# Nanobody substitutions at the surface of MazF

The surface that the nanobody covers on the mRNA interferase MazF, from Pseudomonadota, is made of strands and adjoining loops, with several lysines and arginines beside a nonpolar patch. All structures and changes in binding described here are computed predictions, not measurements.

Target sequence (possibly one domain of the protein): MALLYQPRPGEVVMCDFQGYVAPEMIKRRPVVVLARNRRNRQLVTVVPLSTTAPNPLEAYHHQLAQSPLPNAQGIACWAKCDMVATVSLARLDRCKAGRGKYVAPMLPTPDLASIRAGVAIALGVP

Starting nanobody: QVQLVQSGGGLVQAGGSLRLSCAASVRIDDLDFIGWYRQAPGKQRELVADIAFYGGTNYADSGKGRFTISRDNAKNTVYLQMNRLKPEDTAVYYCHAEDYGGGRTEAWGQGTQVTVSS

The predicted pose of the binder on its target:
């Protein structure tokens, strides 16, 4: 389903990367919204989340304080900041938390700040 | 089309244990959710437990603390361990999967009878 609203920075939503080419993200994965696009309300910039620990661990990887995903307390979660992408709201949907329950969890401010810093590192921005 | 093939089930005394298995025709970590529903005679089909691709598990209250869902991604198989079974757990158990990639689709297994005698 496509989101009917432009999600806020820090919101965690599901993103369908169908049509991307391996080794890009090519499947439906959780992402965190980093920024809204000011010129096009149908676009947001996102970073994917994964439960797989990066190997090797790079400066642009960030382990979240806690997983924001429904029913995933105790499961480690990583932001892969080098995989930053701008996507259409048509790719986005809220996270299913149960039957008829859909949520868009908000990351704590420190996690969002760390992810933004990770993206800057990945892009080679001083 | 995702195909789900169930095994396990049968007749067991109250207090006993059973393990249900469900093998998928695709990688189960590509499915958004996979798990079990059950339907007792005269009742609506209800969720028992499921597991998301990221490992998060969800349990219905009726089996919480007694039932454990797990998966083996190498075998494309999900398991439901049912302990301390009660006659109220008697039902047909159905494996269920949801895949939201490219639009929502779902699949059901063939069903297996679980009967718990007093």
């Amino acid at each position: 389903m496509a989101l009917l609203y432009q999600p806020r920075p820090g919101e965690v939503v599901m993103c369908d990367f169908q049509g991307y080419v391996a080794p890009e993200m090519i499947k439906r994965r959780p992402v965190v919204v980093l920024a809204r696009n000011r010129r096009n309300r149908q676009l947001v910039t996102v970073v994917p989340l994964s439960t797989t620990a990066p190997n090797p661990l790079e400066a642009y990887h960030h382990q979240l304080a806690q997983s924001p995903l429904p029913n995933a307390q105790g499961i480690a979660c990583w932001a892969k900041c080098d995989m930053v992408a701008t996507v259409s709201l048509a790719r986005l949907d809220r996270c299913k938390a149960g039957r008829g329950k859909y949520v868009a969890p908000m990351l704590p401010t420190p996690d969002l700040a760390s992810i933004r810093a990770g993206v800057a590192i990945a892009l080679g921005v001083p | 089309q995702v195909q789900l093939v169930q095994s396990g089930g049968g007749l067991v005394q109250a207090g006993g244990s059973l393990r249900l298995s469900c093998a998928a025709s695709v990688r189960i970590d590509d499915l958004d959710f996979i798990g079990w529903y059950r339907q007792a005679p005269g009742k609506q089909r209800e969720l028992v437990a499921d597991i998301a691709f990221y490992g998060g598990t969800n349990y219905a209250d009726s089996g919480k603390g007694r039932f454990t869902i797990s998966r083996d991604n190498a075998k494309n198989t999900v398991y439901l361990q049912m302990n301390r079974l009660k006659p109220e757990d008697t039902a047909v158990y159905y494996c269920h999967a949801e895949d939201y990639g490219g639009g929502r689709t779902e699949a059901w297994g063939q069903g297996t009878q679980v009967t718990v005698s007093s």

Numbering is sequential along each chain, not by an antibody scheme. Substitutions are always in the binder, and each step is built on and compared with the current lead, initially the starting nanobody.

## 1. G55V, N58Y and Y100W

In CDR2, binder Gly55 grazes target Ile75, and binder Asn58 grazes target Asn71 and Gly98. Binder Tyr100, in CDR3, rests against target Arg28 and Lys96.

The predicted interface after these substitutions is much less stable, and the lead stands. No reliable pose emerges. All three side chains grow, so crowding is possible, but none can be singled out.

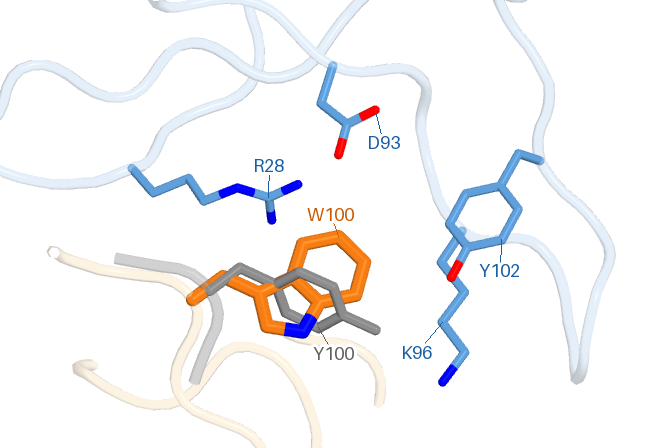
Y100W overlaid on the earlier design's pose near target Arg28, Asp93, Lys96 and Tyr102, with the old side chain gray, the new one orange and target residues blue. Throughout, dashed lines are the polar contacts of just the one model drawn; the text counts only contacts that most of the models share.

## 2. D30S, D32E and Y100H

In CDR1, binder Asp30 and Asp32 form salt bridges with target Lys27 and Arg28, respectively. Binder Tyr100 lies against target Arg28 and Lys96.

If these substitutions are introduced, the predicted verdict for binding is impairment. Binder Glu32 keeps its salt bridge and His100 touches only target Arg28, while binder Ser30 makes no lasting contact. Losing the charge pair with target Lys27 is a plausible cost.

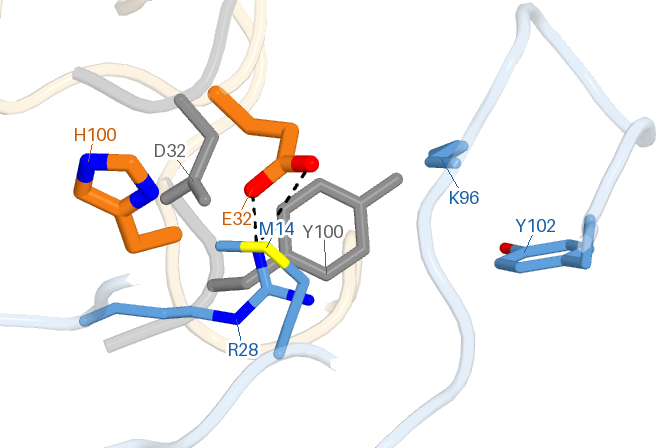
Y100H and D32E with target Met14, Arg28, Lys96 and Tyr102.

## 3. N58Y and G101P

Binder Asn58 lightly touches target Asn71 and Gly98, and binder Gly101, in CDR3, brushes target Asp16.

The computed verdict is a loss. Binder Tyr58 settles against target Gly98, and binder Pro101 only skims target Gln18. The contacts do not explain the decline, although proline may restrict the shape of CDR3.

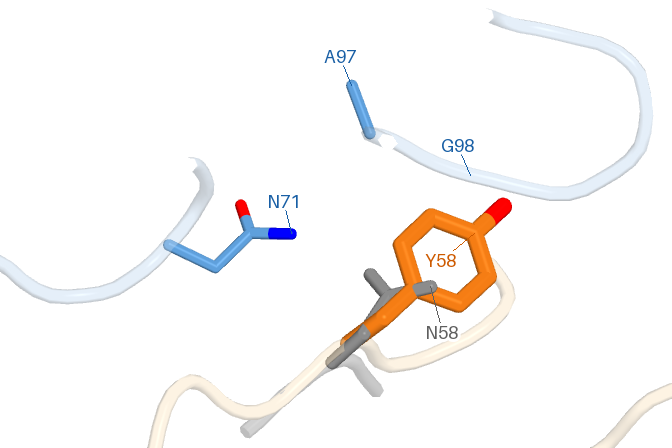
N58Y with target Asn71, Ala97 and Gly98.

## 4. D32N, F33L and Y54H

Binder Asp32 pairs with target Arg28, and its CDR1 neighbour Phe33 leans on target Lys96. Binder Tyr54, in CDR2, covers target Leu69, Pro70 and Ala72 and hydrogen-bonds to the Pro70 backbone.

The modelled interface is far less stable afterwards, and its pose is uncertain. Asparagine cannot form a salt bridge, and histidine is shorter and more polar than tyrosine, so several contacts may weaken together.

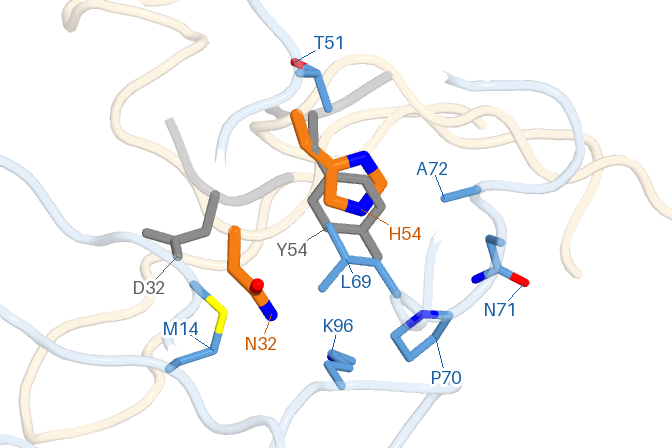
Y54H and D32N with target Met14, Leu69, Pro70, Ala72 and Lys96.

## 5. A52M, Y100K and R104H

Binder Ala52 in CDR2 and Arg104 in CDR3 have no lasting contact with the target. Binder Tyr100 sits against target Arg28 and Lys96.

With these substitutions, the expected verdict for binding is improvement, and the variant becomes the current lead. Binder Met52 reaches target Lys96, binder Lys100 lies along target Arg28 and hydrogen-bonds to target Tyr102, and binder His104 stays clear. Target Lys96 switches its salt bridge from binder Glu98 to Asp50, and the binder's Thr57 backbone hydrogen-bonds to target Asn71. Methionine may suit the nonpolar stem of lysine, though its contribution is not isolated.

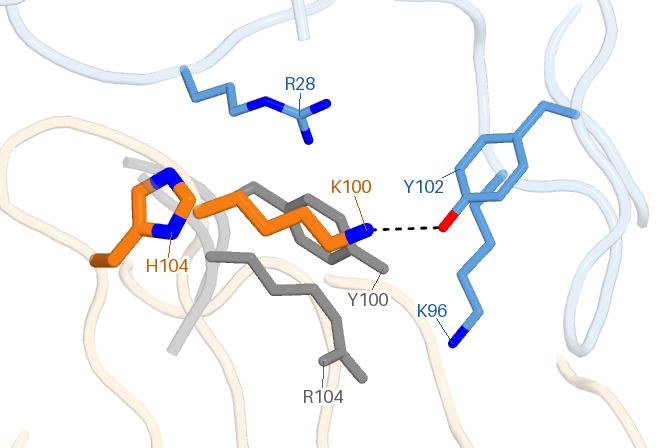
Y100K and R104H with target Arg28, Lys96 and Tyr102.

## 6. D32L, F33Y and G101Y

Binder Asp32 rests on target Arg28 and forms a salt bridge with it. Binder Phe33 contacts target Lys96, while binder Gly101 grazes target Asp16 and Arg28.

The prediction is a large loss, with no dependable pose. Leucine removes an acid facing an arginine, which may be costly, and the added bulk at the other positions could also matter.

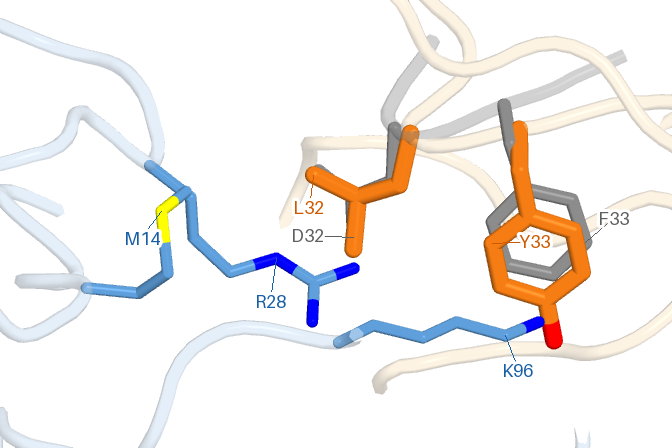
D32L and F33Y with target Met14, Arg28 and Lys96.

## 7. I34M and N58M

Binder Ile34, in CDR1, makes no persistent target contact. In the current lead, binder Asn58 hydrogen-bonds to target Asn71.

The interface after these substitutions is predicted to be more stable, and both are carried forward. Binder Met58 trades the hydrogen bond for packing against target Ala97 and Gly98, small residues that a flexible nonpolar chain may cover well. Binder Met34 stays off the target, but an indirect effect remains possible.

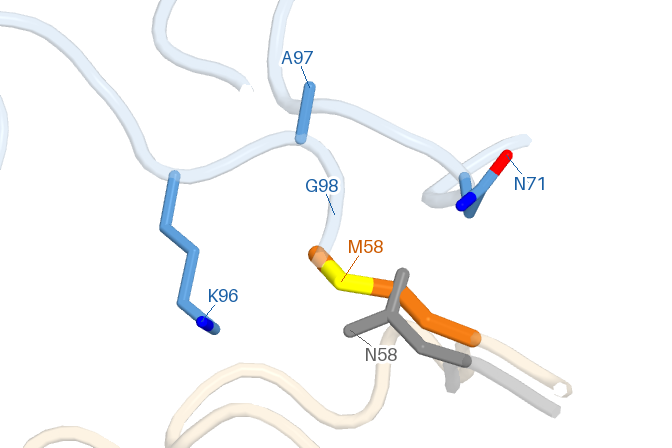
N58M with target Asn71, Lys96, Ala97 and Gly98.

## 8. Y54M, G102I and G103V

Binder Tyr54 covers target Leu69, Pro70 and Ala72. In CDR3, the binder's Gly102 backbone hydrogen-bonds to target Asp16, and binder Gly103 brushes target Gln18.

If these substitutions are made, the modelled verdict is severe impairment. The variant finds no convincing pose. Methionine lacks the ring and hydroxyl of tyrosine, and two branched residues may deny CDR3 a shape that glycines allow.

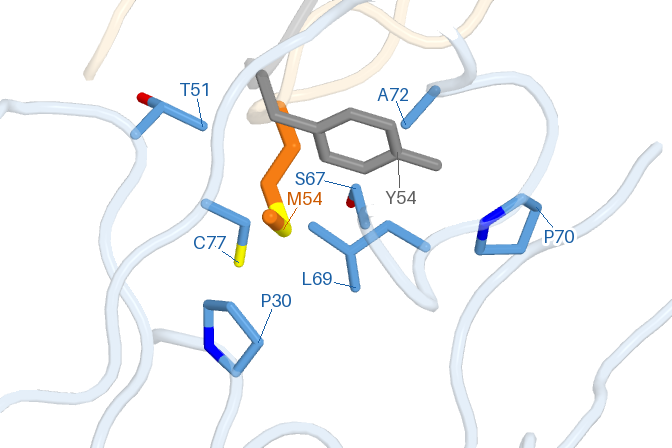
Y54M overlaid on the earlier design's pose near target Pro30, Leu69, Pro70 and Ala72.

## 9. D50E, Y54R and G55T

All three positions lie in CDR2. Binder Asp50 pairs with target Lys96, binder Tyr54 lies on the patch around target Pro70, and binder Gly55 skims target Ile75.

The computed verdict is a heavy loss, and no pose can be trusted. Arginine would bring positive charge to a nonpolar patch on an already basic surface, and threonine may crowd the loop.

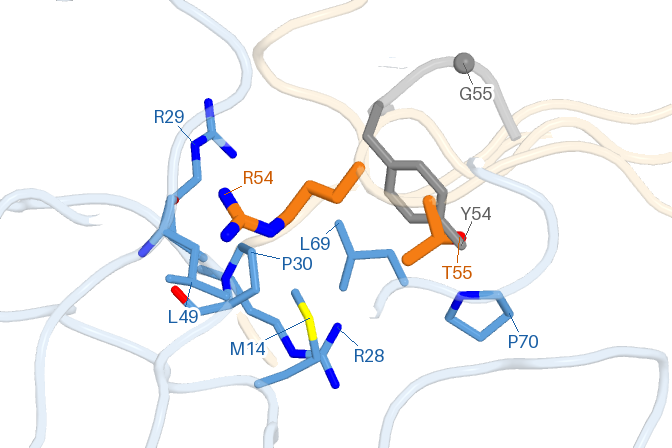
Y54R and G55T overlaid on the earlier design's pose near target Met14, Arg29, Pro30, Leu69 and Pro70.

## 10. R27E and G102H

Binder Arg27, in CDR1, has no stable target contact. Binder Gly102 hydrogen-bonds through its backbone to target Asp16.

The resulting interface is predicted to be less stable, so the lead is unchanged. Yet binder Glu27 gains a salt bridge with target Lys27, binder His102 keeps the backbone bond and meets target Gln18, and binder Lys100 packs against target Tyr102. These added contacts leave the decline unexplained.

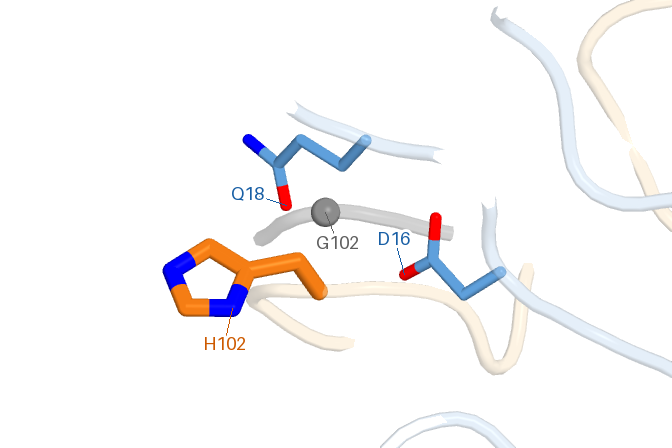
G102H with target Asp16 and Gln18.

## 11. F33D and T105S

Binder Phe33 leans on target Lys96, while binder Thr105, in CDR3, has no regular target contact.

With this pair introduced, the expected verdict for binding is strong impairment, and the pose is unresolved. The earlier contacts give no clear reason, since aspartate could pair with the lysine and the threonine lies off the interface.

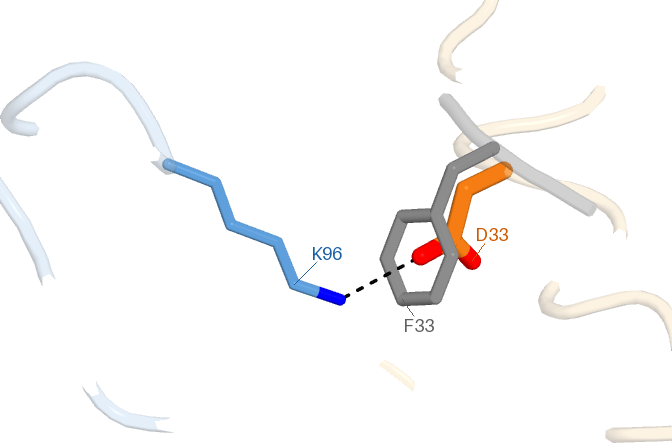
F33D with target Lys96.

## 12. F33S, G55Q and M58T

Binder Phe33 contacts target Lys96, binder Gly55 grazes target Ile75, and binder Met58 covers target Ala97 and Gly98.

The prediction is a large loss, without a credible pose. Serine offers the lysine neither a ring nor a charge, threonine has less reach than methionine, and glutamine may not fit in place of glycine. Their effects cannot be separated.

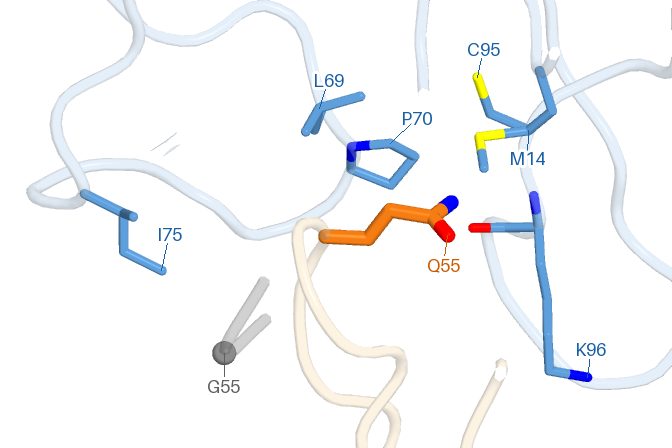
G55Q overlaid on the earlier design's pose near target Met14, Leu69, Ile75 and Lys96.

## 13. G55P, G101H and G102S

Binder Gly55 brushes target Ile75, and binder Gly101 brushes target Asp16 and Arg28. The binder's Gly102 backbone bonds to target Asp16.

The modelled interface is much less stable after these substitutions, and its geometry is uncertain. Replacing three glycines may restrict CDR2 and CDR3 at once.

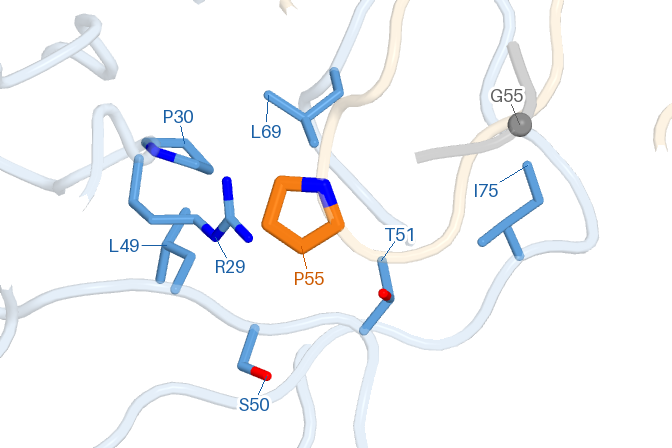
G55P overlaid on the earlier design's pose near target Arg29, Pro30, Leu69 and Ile75.

## 14. F33D, Y54F and G102L

Binder Phe33 rests on target Lys96. Binder Tyr54 covers target Leu69, Pro70 and Ala72 and hydrogen-bonds to the Pro70 backbone, while binder Gly102 bonds to target Asp16.

If these substitutions are introduced, the predicted verdict is impairment. Binder Asp33 forms a salt bridge with target Lys96, and binder Leu102 keeps the backbone bond while touching target Gln18. Binder Phe54 preserves the packing but loses the hydrogen bond. The missing hydroxyl, the lost glycine or both may be responsible.

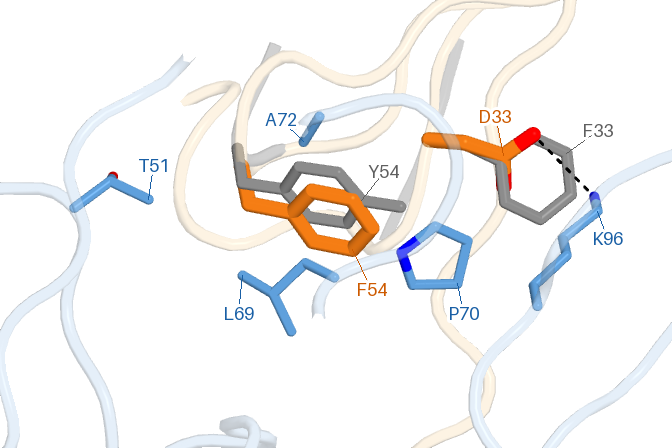
Y54F and F33D with target Leu69, Pro70, Ala72 and Lys96.

## 15. D29E, Y54H and G102Y

In CDR1, the binder's Asp29 backbone hydrogen-bonds to target Arg29. Binder Tyr54 sits on the patch around target Pro70, and binder Gly102 bonds to target Asp16.

The computed verdict is a steep loss, with no reliable pose. Glutamate could in principle keep a backbone bond, so suspicion falls more on positions 54 and 102, where earlier variants also fare poorly.

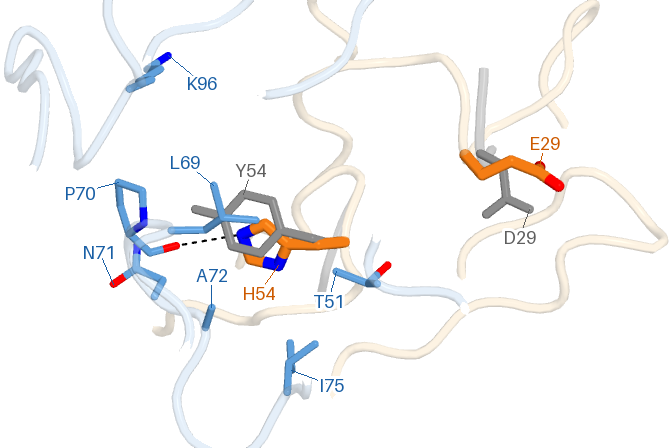
Y54H and D29E with target Leu69, Pro70, Asn71 and Ala72.

## 16. F33D, G101Q and H104K

Binder Phe33 lies against target Lys96, binder Gly101 skims target Asp16 and Arg28, and binder His104 makes no lasting contact.

The interface after these substitutions is predicted to be more stable, and this variant becomes the current lead. Binder Gln101 hydrogen-bonds to target Asp16 and the backbones of target Ile26 and Arg28, and packs against target Lys27. Binder Asp33 and Glu98 both pair with target Lys96. Binder Lys100 gains a salt bridge with target Asp93, despite sitting near the like charge of target Arg28, and binder Lys104 remains free.

Because F33D also appears in two losing variants, the glutamine is the likelier contributor, its amide both donating and accepting hydrogen bonds. No variant isolates it.

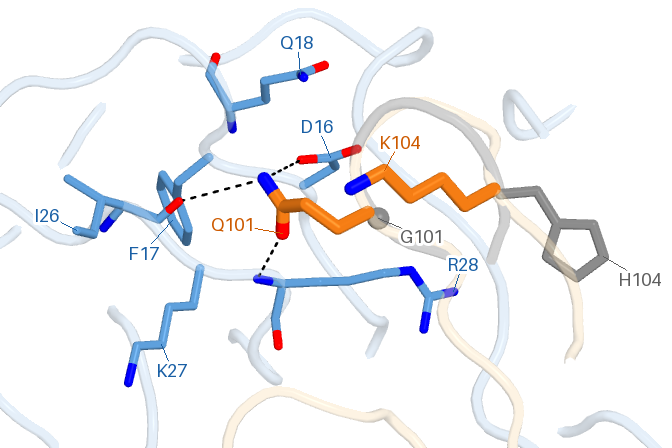
G101Q and H104K with target Asp16, Ile26, Lys27 and Arg28.

## 17. D50L, Y54W and G55Y

Binder Asp50 now only grazes target Lys96. Binder Tyr54 covers target Leu69, Pro70 and Ala72, and binder Gly55 brushes target Ile75.

With these substitutions, the expected verdict for binding is severe impairment, and the lead stands. Binder Leu50 loses contact, binder Trp54 shifts onto target Arg29, Pro30, Ser50, Thr51 and Leu69, and binder Tyr55 meets target Met14, Leu69, Cys95 and Lys96. Binder Asp33 and Tyr37 gain packing against target Lys96 and Arg99, respectively.

However, binder Phe53 leaves target Met14 and Arg29, and the hydrogen bonds to target Pro70 and Arg29 disappear. The larger rings seem to displace a well-fitted arrangement.

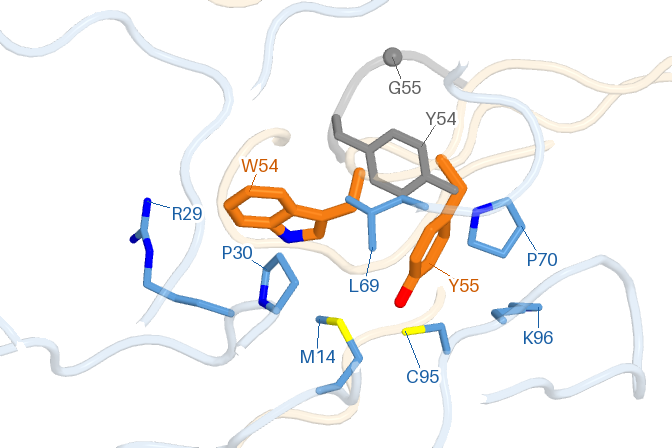
Y54W and G55Y with target Met14, Arg29, Pro30, Leu69, Pro70 and Lys96.

## The resulting design

The best design comes from step 16 and carries F33D, I34M, A52M, N58M, Y100K, G101Q and R104K. It is predicted to bind far better than the starting nanobody, with a confidently modelled interface.

Final nanobody: QVQLVQSGGGLVQAGGSLRLSCAASVRIDDLDDMGWYRQAPGKQRELVADIMFYGGTMYADSGKGRFTISRDNAKNTVYLQMNRLKPEDTAVYYCHAEDKQGGKTEAWGQGTQVTVSS

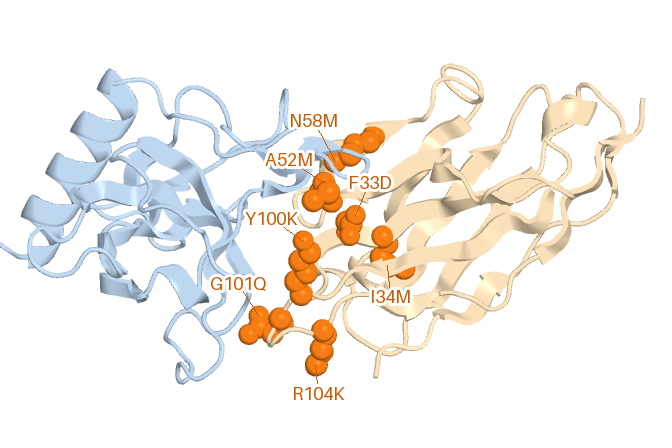
The whole final complex, with the target pale blue, the binder pale orange and side chains that differ from the start as orange spheres.

## What the predictions favor on this target

The predictions favor acids facing the target's basic residues: binder Asp30 at target Lys27, binder Asp32 at target Arg28, and binder Asp33 and Glu98 at target Lys96. An extra salt bridge alone does not guarantee a gain.

In CDR2 they favor aromatic and flexible nonpolar side chains. Binder Phe53 covers target Met14, Arg29 and Pro30, while binder Tyr54 supplies both a ring and a hydroxyl to the patch around target Pro70. Binder Met52 lies against target Lys96, and binder Met58 against target Ala97 and Gly98.

In CDR3 they favor long polar side chains, with binder Lys100 reaching target Asp93 and Tyr102, and binder Gln101 linking target Asp16 to the nearby target backbone. Backbone hydrogen bonds from binder Asp29, Thr57 and Gly102 to target Arg29, Asn71 and Asp16, respectively, complete the interface.

Every variant that replaces binder Asp30, Asp32, Tyr54, Gly55 or Gly102 is predicted to bind worse, although each carries other substitutions too. The predictions therefore favor keeping those residues, and avoiding both the loss of CDR1 acids and added bulk at those two glycines.